# Mutating a nanobody against a phenazine biosynthesis protein

Our target is a phenazine biosynthesis protein from the Terrabacteria group.

Target sequence: MKQYVVDAFTDRVFRGNPAAVCLPESWPPDELMADIAMENRFSETAFAVREPEGWRLRWFTPGGEIDLCGHATLATAYVILRFVEPDADVVRFRTMSGVLTVTRRRGSGDGVNDHAGDVFTMDFPAFDLKPTPVTDAMELALGARPIEAWLGRDLLCVMPDEQTVRNLDPDQELLKDLPGLLANVTAVGDADSGFDCVSRSFAPKLNVPEDPVCGSGHCHILPYWSKRLGKPALTAYQASARGGVIHATVSNGRVSLGGSAALFSTGTILPD

Starting nanobody, numbered sequentially along the chain: EVQLVESGGGLVQAGGSLRLSCVASGITVSVAAIAWYRQPPGNERDWVATIWAKNISYADSVKGRFTVSRDNAKNTLYLQMNSLEPEDTATYYCWDFLRMIWGQGTLVTVSS

Backbone model:
């Protein structure tokens, strides 16, 4: 079985959010897919099988199958559009969460054998945000006091500056006492950084201390900054240890999340 | 149509046990990220536990007393609550994170 290891939301290997992508000709047994995901130890391994009108896409964590994964979908689209359907700019995935469409914007008109700078975009609903009081519990959990707090699916904490976001070392157990599924922290990007905003995303309630690049977190972060900065198009940096870049457009209650991808490795899985 | 329906609430004495159910429609419980929340009378909803794949996380206030499990054949999530205390009195909800859907809730009352 052919396997690709792809770093999503980055144009350089060893950054962004890694995923394994497997393209079997037909569906392997579910147990085999679960065993491969456990062996890989990435947050997700994606499996995609060609259909008459696109692809069927499934995602496995080391702990089992899940019903949606944004960065692994981007990684799968990168593999298909680079190596299987290089003339296409759109791929459609049939998934447990409906049809997902990924669109490629080619970065360089002069690239011959290099897809560096290509951007892959997916469209998602924006989360509605309600203001919520800044609390002592937030300050204690994060190790710094937010200037604003907002609640959607996740807690969004707006911090004073980029340096505060980068320097956080939150208490993972205290974060579980905060409202929302995740704790997303954000600040306006430093002058001359080239980024409109920076962020980090913590998910101890999901047994993920920090998500390297959180797409669903950005469905909170980007609607906030689009309104605050008066800009529909934004470039965001997620300042995790790995780092990642999101190119986004916010319009009509939706967020178009875009990212580059970098290929780390290709190989063959030998399951007998 | 996507729906979550909680049941199994009721009146129980302190130190007692209760099992809540969350039956899902239009959501596959085995693959979804689903949580239990509770809302004490007059208060906001508090996170209780989350299950996602084989990962289960608990709030400190319930750790060791509450257990999440599921029955994939019945497409049902369970919350087993042991060693109940009066502060566990709340309406209990299940929540699907992807679809942002609450159930209607089931009331648990723990008497002293």
């Amino acid at each position: 079985m052919k396997q690709y290891v792809v770093d999503a939301f980055t144009d350089r290997v060893f950054r962004g959010n890694p995923a394994a992508v497997c393209l079997p000709e037909s569906w392997p047994p579910d147990e085999l897919m679960a065993d491969i995901a456990m062996e890989n130890r990435f947050s997700e391994t994606a499996f995609a099988v060609r259909e008459p009108e696109g692809w069927r896409l499934r995602w496995f964590t080391p702990g089992g199958e899940i019903d949606l994964c944004g960065h692994a979908t981007l990684a799968t689209a990168y593999v298909i559009l680079r190596f299987v359907e290089p003339d296409a700019d759109v791929v459609r995935f049939r998934t447990m969460s409906g049809v997902l469409t990924v669109t490629r914007r080619r970065g360089s008109g002069d690239g011959v054998n290099d897809h560096a700078g290509d951007v892959f975009t997916m469209d998602f609903p924006a989360f509605d945000l309600k203001p919520t009081p800044v609390t002592d519990a937030m300050e204690l959990a994060l190790g710094a006091r937010p200037i604003e707090a907002w609640l959607g699916r996740d807690l969004l904490c707006v911090m004073p500056d980029e340096q505060t976001v980068r320097n956080l070392d939150p208490d993972q157990e205290l974060l579980k006492d905060l409202p929302g599924l995740l704790a997303n922290v954000t600040a306006v990007g430093d002058a001359d950084s080239g980024f409109d905003c920076v962020s980090r995303s913590f998910a101890p309630k999901l047994n993920v201390p920090e998500d390297p690049v959180c797409g669903s977190g950005h469905c909170h972060i980007l609607p906030y900054w689009s309104k605050r900065l008066g800009k529909p198009a934004l470039t965001a940096y997620q300042a995790s240890a790995r780092g990642g870049v999101i190119h986004a457009t916010v319009s009509n209650g939706r967020v178009s999340l875009g990212g580059s991808a970098a290929l780390f490795s290709t190989g063959t899985i030998l399951p007998d | 149509e996507v729906q979550l329906v909680e049941s199994g609430g009721g009146l129980v004495q302190a130190g007692g046990s209760l099992r809540l159910s969350c039956v899902a429609s239009g959501i596959t419980v085995s693959v979804a990220a689903i949580a239990w929340y509770r809302q004490p009378p007059g208060n906001e909803r508090d996170w209780v536990a989350t299950i996602w794949a084989k990962n289960i996380s608990y709030a400190d206030s319930v750790k060791g007393r509450f257990t999440v499990s599921r029955d994939n054949a019945k497409n049902t999530l369970y919350l087993q609550m042991n060693s109940l205390e009066p502060e566990d009195t709340a309406t209990y909800y299940c929540w699907d994170f992807l679809r942002m859907i609450w159930g209607q809730g089931t009331l648990v009352t723990v008497s002293s």

Every structure here is computed, and every verdict on binding comes from a prediction about the interface, not from a measurement.

## Step 1: Y58S and F97Y

We begin with Y58S in the nanobody's CDR2 and F97Y in its CDR3, and predicted binding stays about the same. Y58 only grazes the target's K176, and serine makes no lasting contact, so there is little to lose. At position 97, tyrosine rests against the target's R153 and L181, just as phenylalanine does. Nearby, the binder's M100 picks up target G152 and R153, while its L98 lets go of target L68. The starting sequence remains our working design.

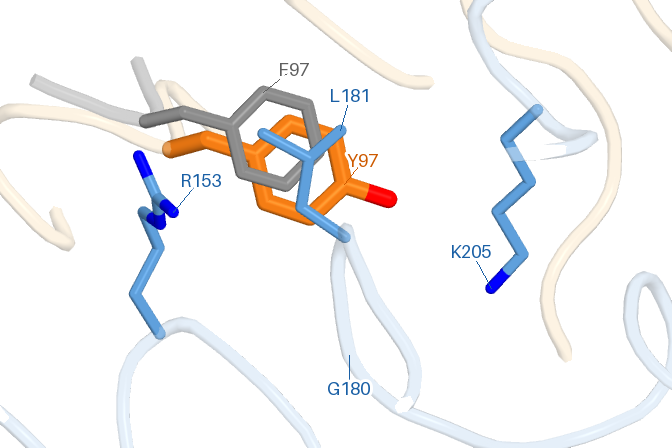
F97Y beside target R153, G180, L181 and K205, with the old side chain in gray, the new one in orange and target residues in blue. Only one of the repeated predictions is pictured each time, with dashes for its possible hydrogen bonds; only those that persist from model to model count as bonds in the text.

## Step 2: K54G

K54G, in CDR2, comes out far ahead in the prediction. The lysine lies against the target's G63, and their backbones share a hydrogen bond, whereas glycine hardly reaches that residue. Next door, the binder's A53 trades target G63 and G64 for T61, which the binder's W52 gives up.

Why would losing contact help? Glycine can adopt backbone angles that are costly for other residues, so perhaps the loop now sits with less strain. K54G joins the working design.

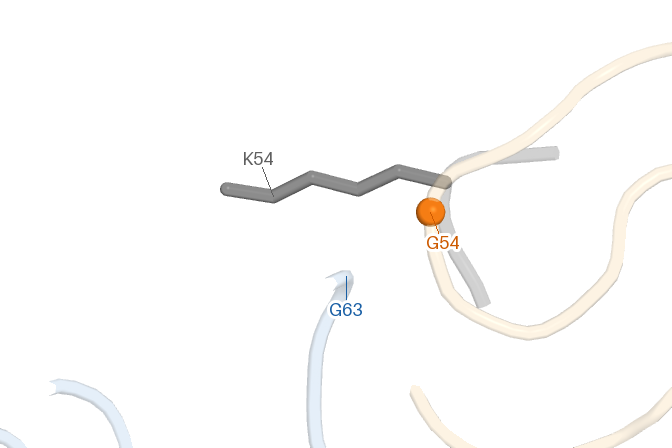
K54G next to target G63.

## Step 3: F97Y

Now take F97Y alone, which finishes roughly level in the prediction. In the current model, F97 touches the target's L181 and L206. Tyrosine keeps L181 and exchanges L206 for R153, and the binder's S57 gains a hydrogen bond to target N207. Either aromatic ring seems to serve beside L181, and we keep phenylalanine.

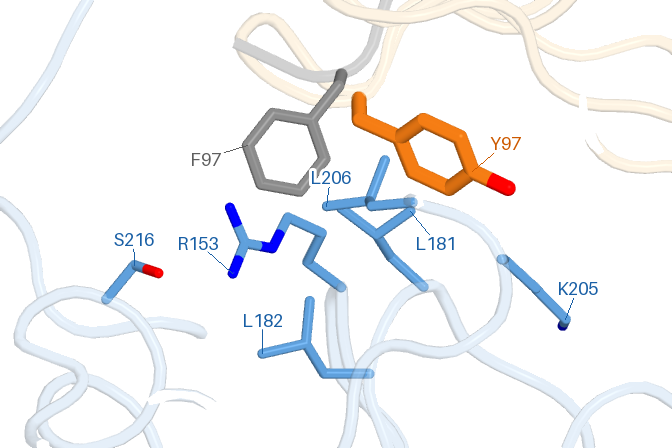
F97Y among target R153, L181, K205 and L206.

## Step 4: L98E and M100E

With two glutamates in CDR3, L98E and M100E, the modelled interaction gets much weaker. L98 sits against the target's L68, a contact that glutamate all but loses. At position 100, glutamate keeps methionine's partner, target F127, and also reaches R153, though without a salt bridge.

Placing charges beside hydrophobic side chains probably costs favorable contact with water, and the target's nearby D67 may repel them. We can't divide the blame between the two mutations, and we keep neither.

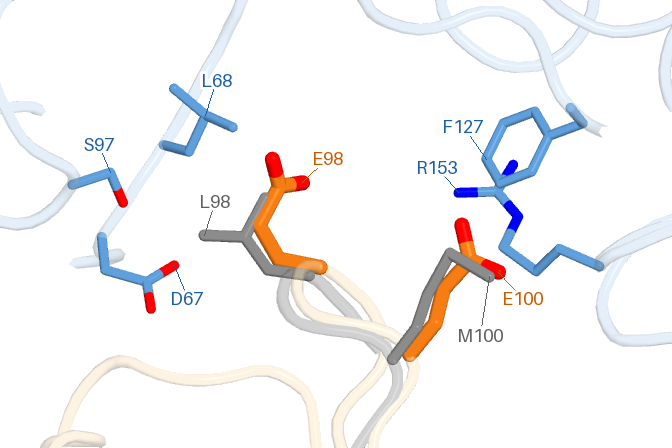
L98E and M100E near target D67, L68, F127 and R153.

## Step 5: G54Y

G54Y, in CDR2, is computed to be strongly unfavorable. Tyrosine presses on the target's G63, which glycine only brushes, and the binder's A53 loses target T61. As with lysine, closer contact with G63 goes with a poorer result, suggesting that a side chain here disturbs how the loop sits. Glycine stays.

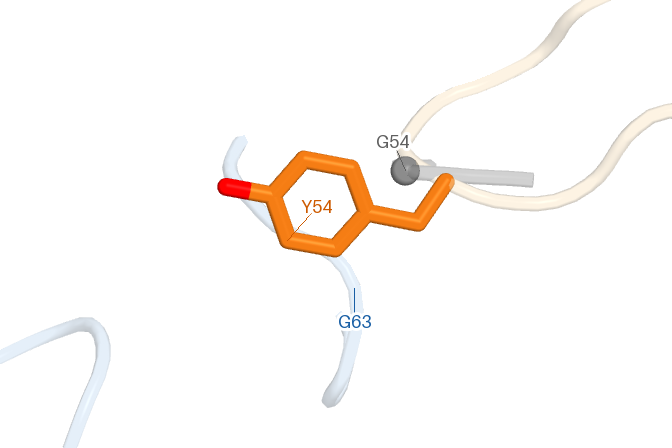
G54Y beside target G63.

## Step 6: V31F

Over in CDR1, V31F leaves predicted binding essentially unchanged. Both valine and phenylalanine nestle against the target's E65, I66, D67 and M96, and both make a backbone-to-backbone hydrogen bond with D67. There appears to be room for a ring, but it finds no new partners. The working design keeps valine.

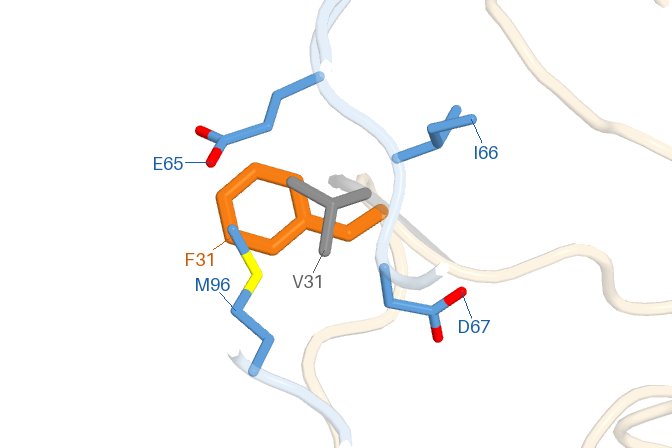
V31F against target E65, I66, D67 and M96.

## Step 7: T50V

T50V, in CDR2, comes out behind in the prediction. Threonine makes only glancing contact with the target's K205 and L206. Valine settles against K205, and the binder's W52 regains target T61, so the contacts don't explain the loss. Since the two side chains are nearly the same shape, we might suspect that threonine's hydroxyl matters. We stay with T50.

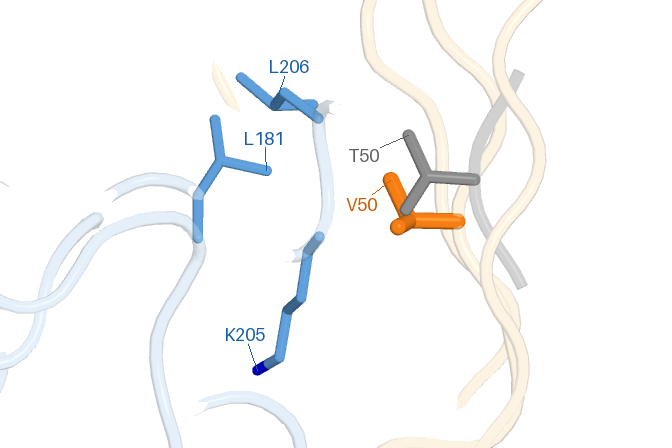
T50V near target L181, K205 and L206.

## Step 8: S57L and L98F

Combine S57L in CDR2 with L98F in CDR3, and predicted binding is weaker. S57 forms a hydrogen bond with the backbone of the target's K205. Leucine spreads across target K205, L206 and N207, but has no hydroxyl to make that bond. Phenylalanine at position 98 keeps the contact with target L68, and the binder's R99 gains a hydrogen bond to target S97.

The lost bond at position 57 is a plausible cause, although this pair can't establish it. Both mutations are set aside.

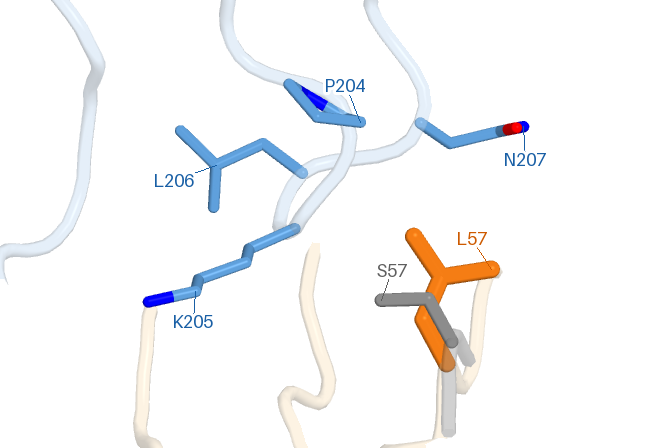
S57L alongside target P204, K205, L206 and N207.

## Step 9: S57A

S57A on its own is computed to be unfavorable. This is a clean comparison, because alanine is simply serine without the hydroxyl. It touches the target's K205, but the hydrogen bond to that backbone is gone. With a small and a large nonpolar residue both appearing in weaker predictions, the hydroxyl looks like the useful feature. The working design is unchanged.

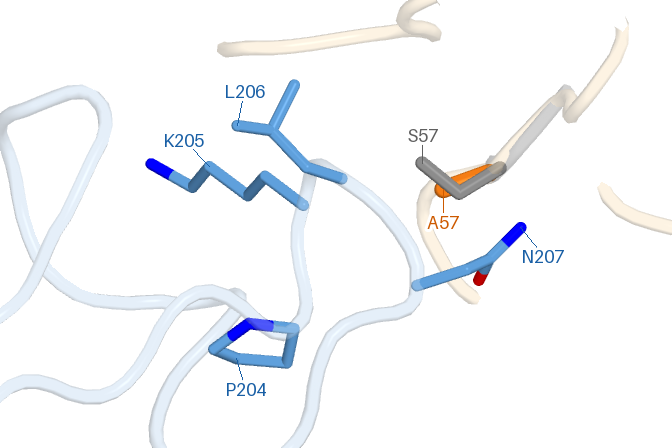
S57A beside target P204, K205, L206 and N207.

## Step 10: W52Y and S57T

When W52Y and S57T go into CDR2 together, the modelled interaction gets stronger. Tryptophan leans on the target's I66, while the smaller tyrosine leans on L206. Threonine preserves the hydrogen bond to the backbone of target K205 and adds packing against K205 and N207. The binder's R99 also gains a hydrogen bond to target S97.

Keeping the hydroxyl while adding a methyl group is an appealing explanation, but the new ring could matter just as much. We carry both mutations forward.

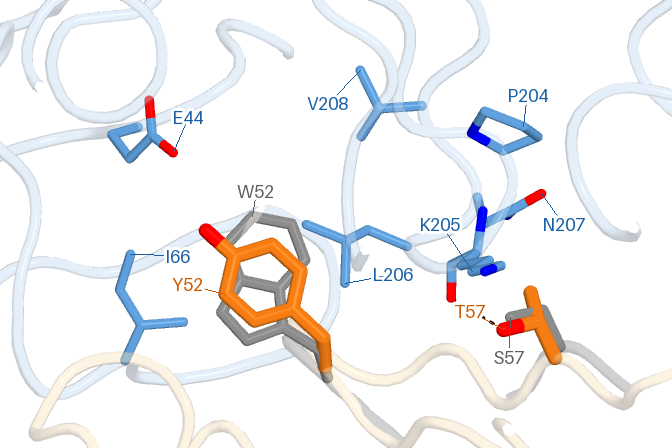
W52Y and S57T with target I66, K205, L206 and N207.

## Step 11: G54N

G54N, in CDR2, falls far behind in the prediction. Where glycine scarcely meets the target's G63, asparagine packs against it and hydrogen-bonds to its backbone. The binder's Y52 also gains target I66.

But look farther out. The binder's T50 loses a hydrogen bond that it makes to the backbone of target K205 in the working design, its N55 loses target N207, and its W95 loses target R153. A local gain seems to come at the expense of the wider fit, so we retain glycine.

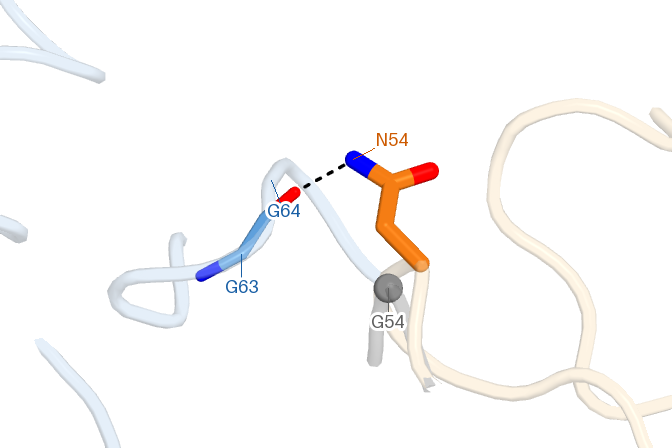
G54N next to target G63 and G64.

## Step 12: L98F and M100F

Predicted binding is much weaker with L98F and M100F in CDR3. Position 98 still touches the target's L68. M100 spans target F127 and R153, but phenylalanine holds only R153, and the binder's N55 loses target N207.

Being hydrophobic appears not to be enough, and rigid rings may fit this surface less well than leucine and flexible methionine. Neither mutation is tested alone, and neither is kept.

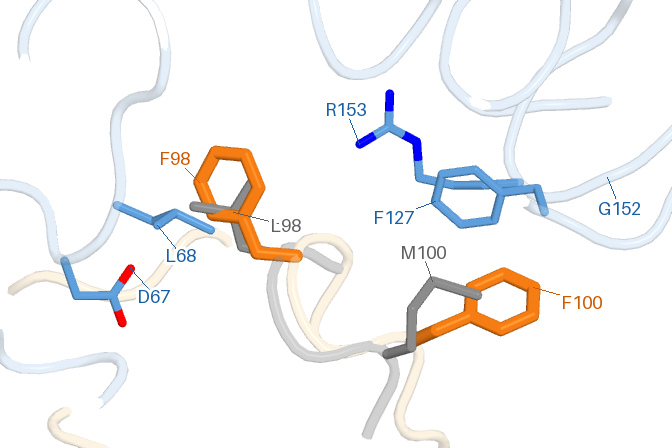
L98F and M100F near target L68, F127, G152 and R153.

## Step 13: G54Y

We return to G54Y, now with Y52 and T57 in place, and the modelled interaction gets far weaker. Tyrosine replaces glycine's faint touch on the target's G63 with packing and a backbone-to-backbone hydrogen bond, while the binder's Y52 comes away from target L206.

Lysine, asparagine and tyrosine differ widely in chemistry, yet all trail glycine. That points to a need for backbone freedom or for space, and G54 remains.

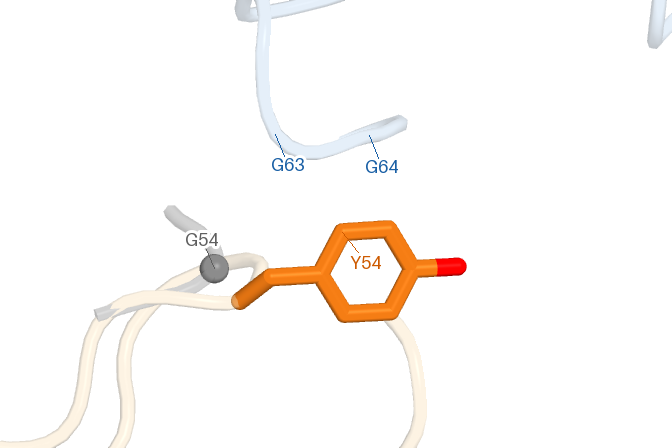
G54Y beside target G63 and G64.

## Step 14: V31T

V31T, in CDR1, is computed to be favorable. Threonine retains valine's contacts with the target's E65, I66 and M96, along with the backbone hydrogen bond to D67, though it no longer packs against D67. No new bond appears to account for the gain. A small polar side chain may simply suit these two acidic neighbors better than valine or phenylalanine does. V31T enters the working design.

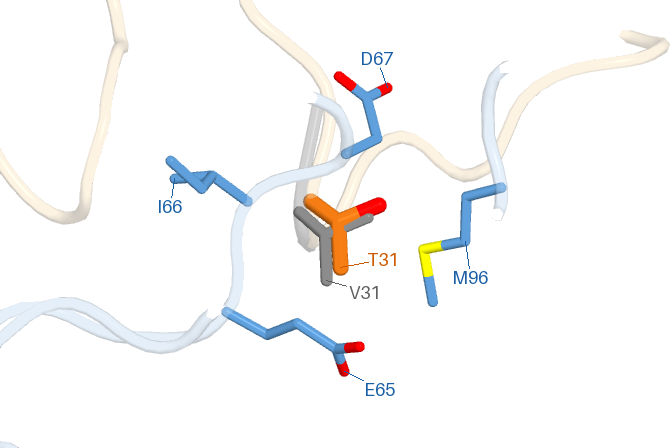
V31T against target E65, I66, D67 and M96.

## What this target wants from a binder

The best design carries V31T, W52Y, K54G and S57T. It comes out far ahead of the start in the prediction, and its interface is modelled with confidence.

Final sequence: EVQLVESGGGLVQAGGSLRLSCVASGITVSTAAIAWYRQPPGNERDWVATIYAGNITYADSVKGRFTVSRDNAKNTLYLQMNSLEPEDTATYYCWDFLRMIWGQGTLVTVSS

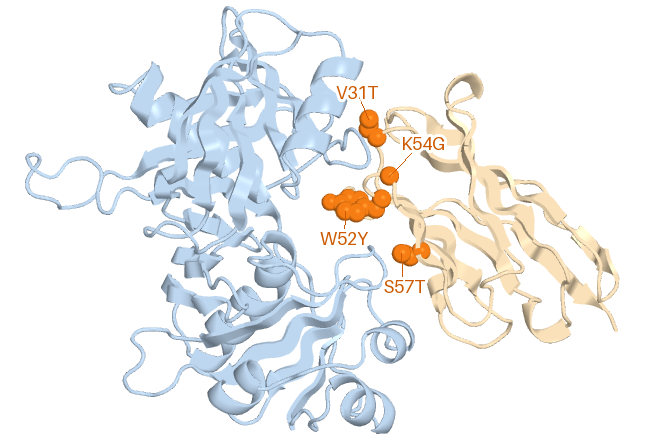
The whole final complex, with the target in pale blue, the binder in pale orange and the side chains that differ from the start as orange spheres.

So what do the predictions favor? In CDR2, they favor glycine at position 54 above all, and hydroxyl-bearing residues at 50 and 57, where both threonines bond to the backbone of target K205. The binder's Y52 covers target L206, although its benefit can't be separated from that of T57. In CDR1, they favor threonine at 31, with its backbone bonded to target D67.

In CDR3, either phenylalanine or tyrosine works at 97 beside target L181, and leucine at 98 with methionine at 100 does better than the alternatives tried. The binder's R99 forms a salt bridge with target D67, its W95 rests on target R153 and L181, and its framework W47 meets target K176 and K205. None of these three is mutated, so their importance is inferred from contacts alone. The same goes for a possible liability, the binder's D60, which lies near the like charges of target E173 and D177.

The predictions argue against a side chain at 54, nonpolar replacements at 50 or 57, and paired glutamates or phenylalanines at 98 and 100. On this target, an added contact is worth judging by what happens to the rest of the modelled interface.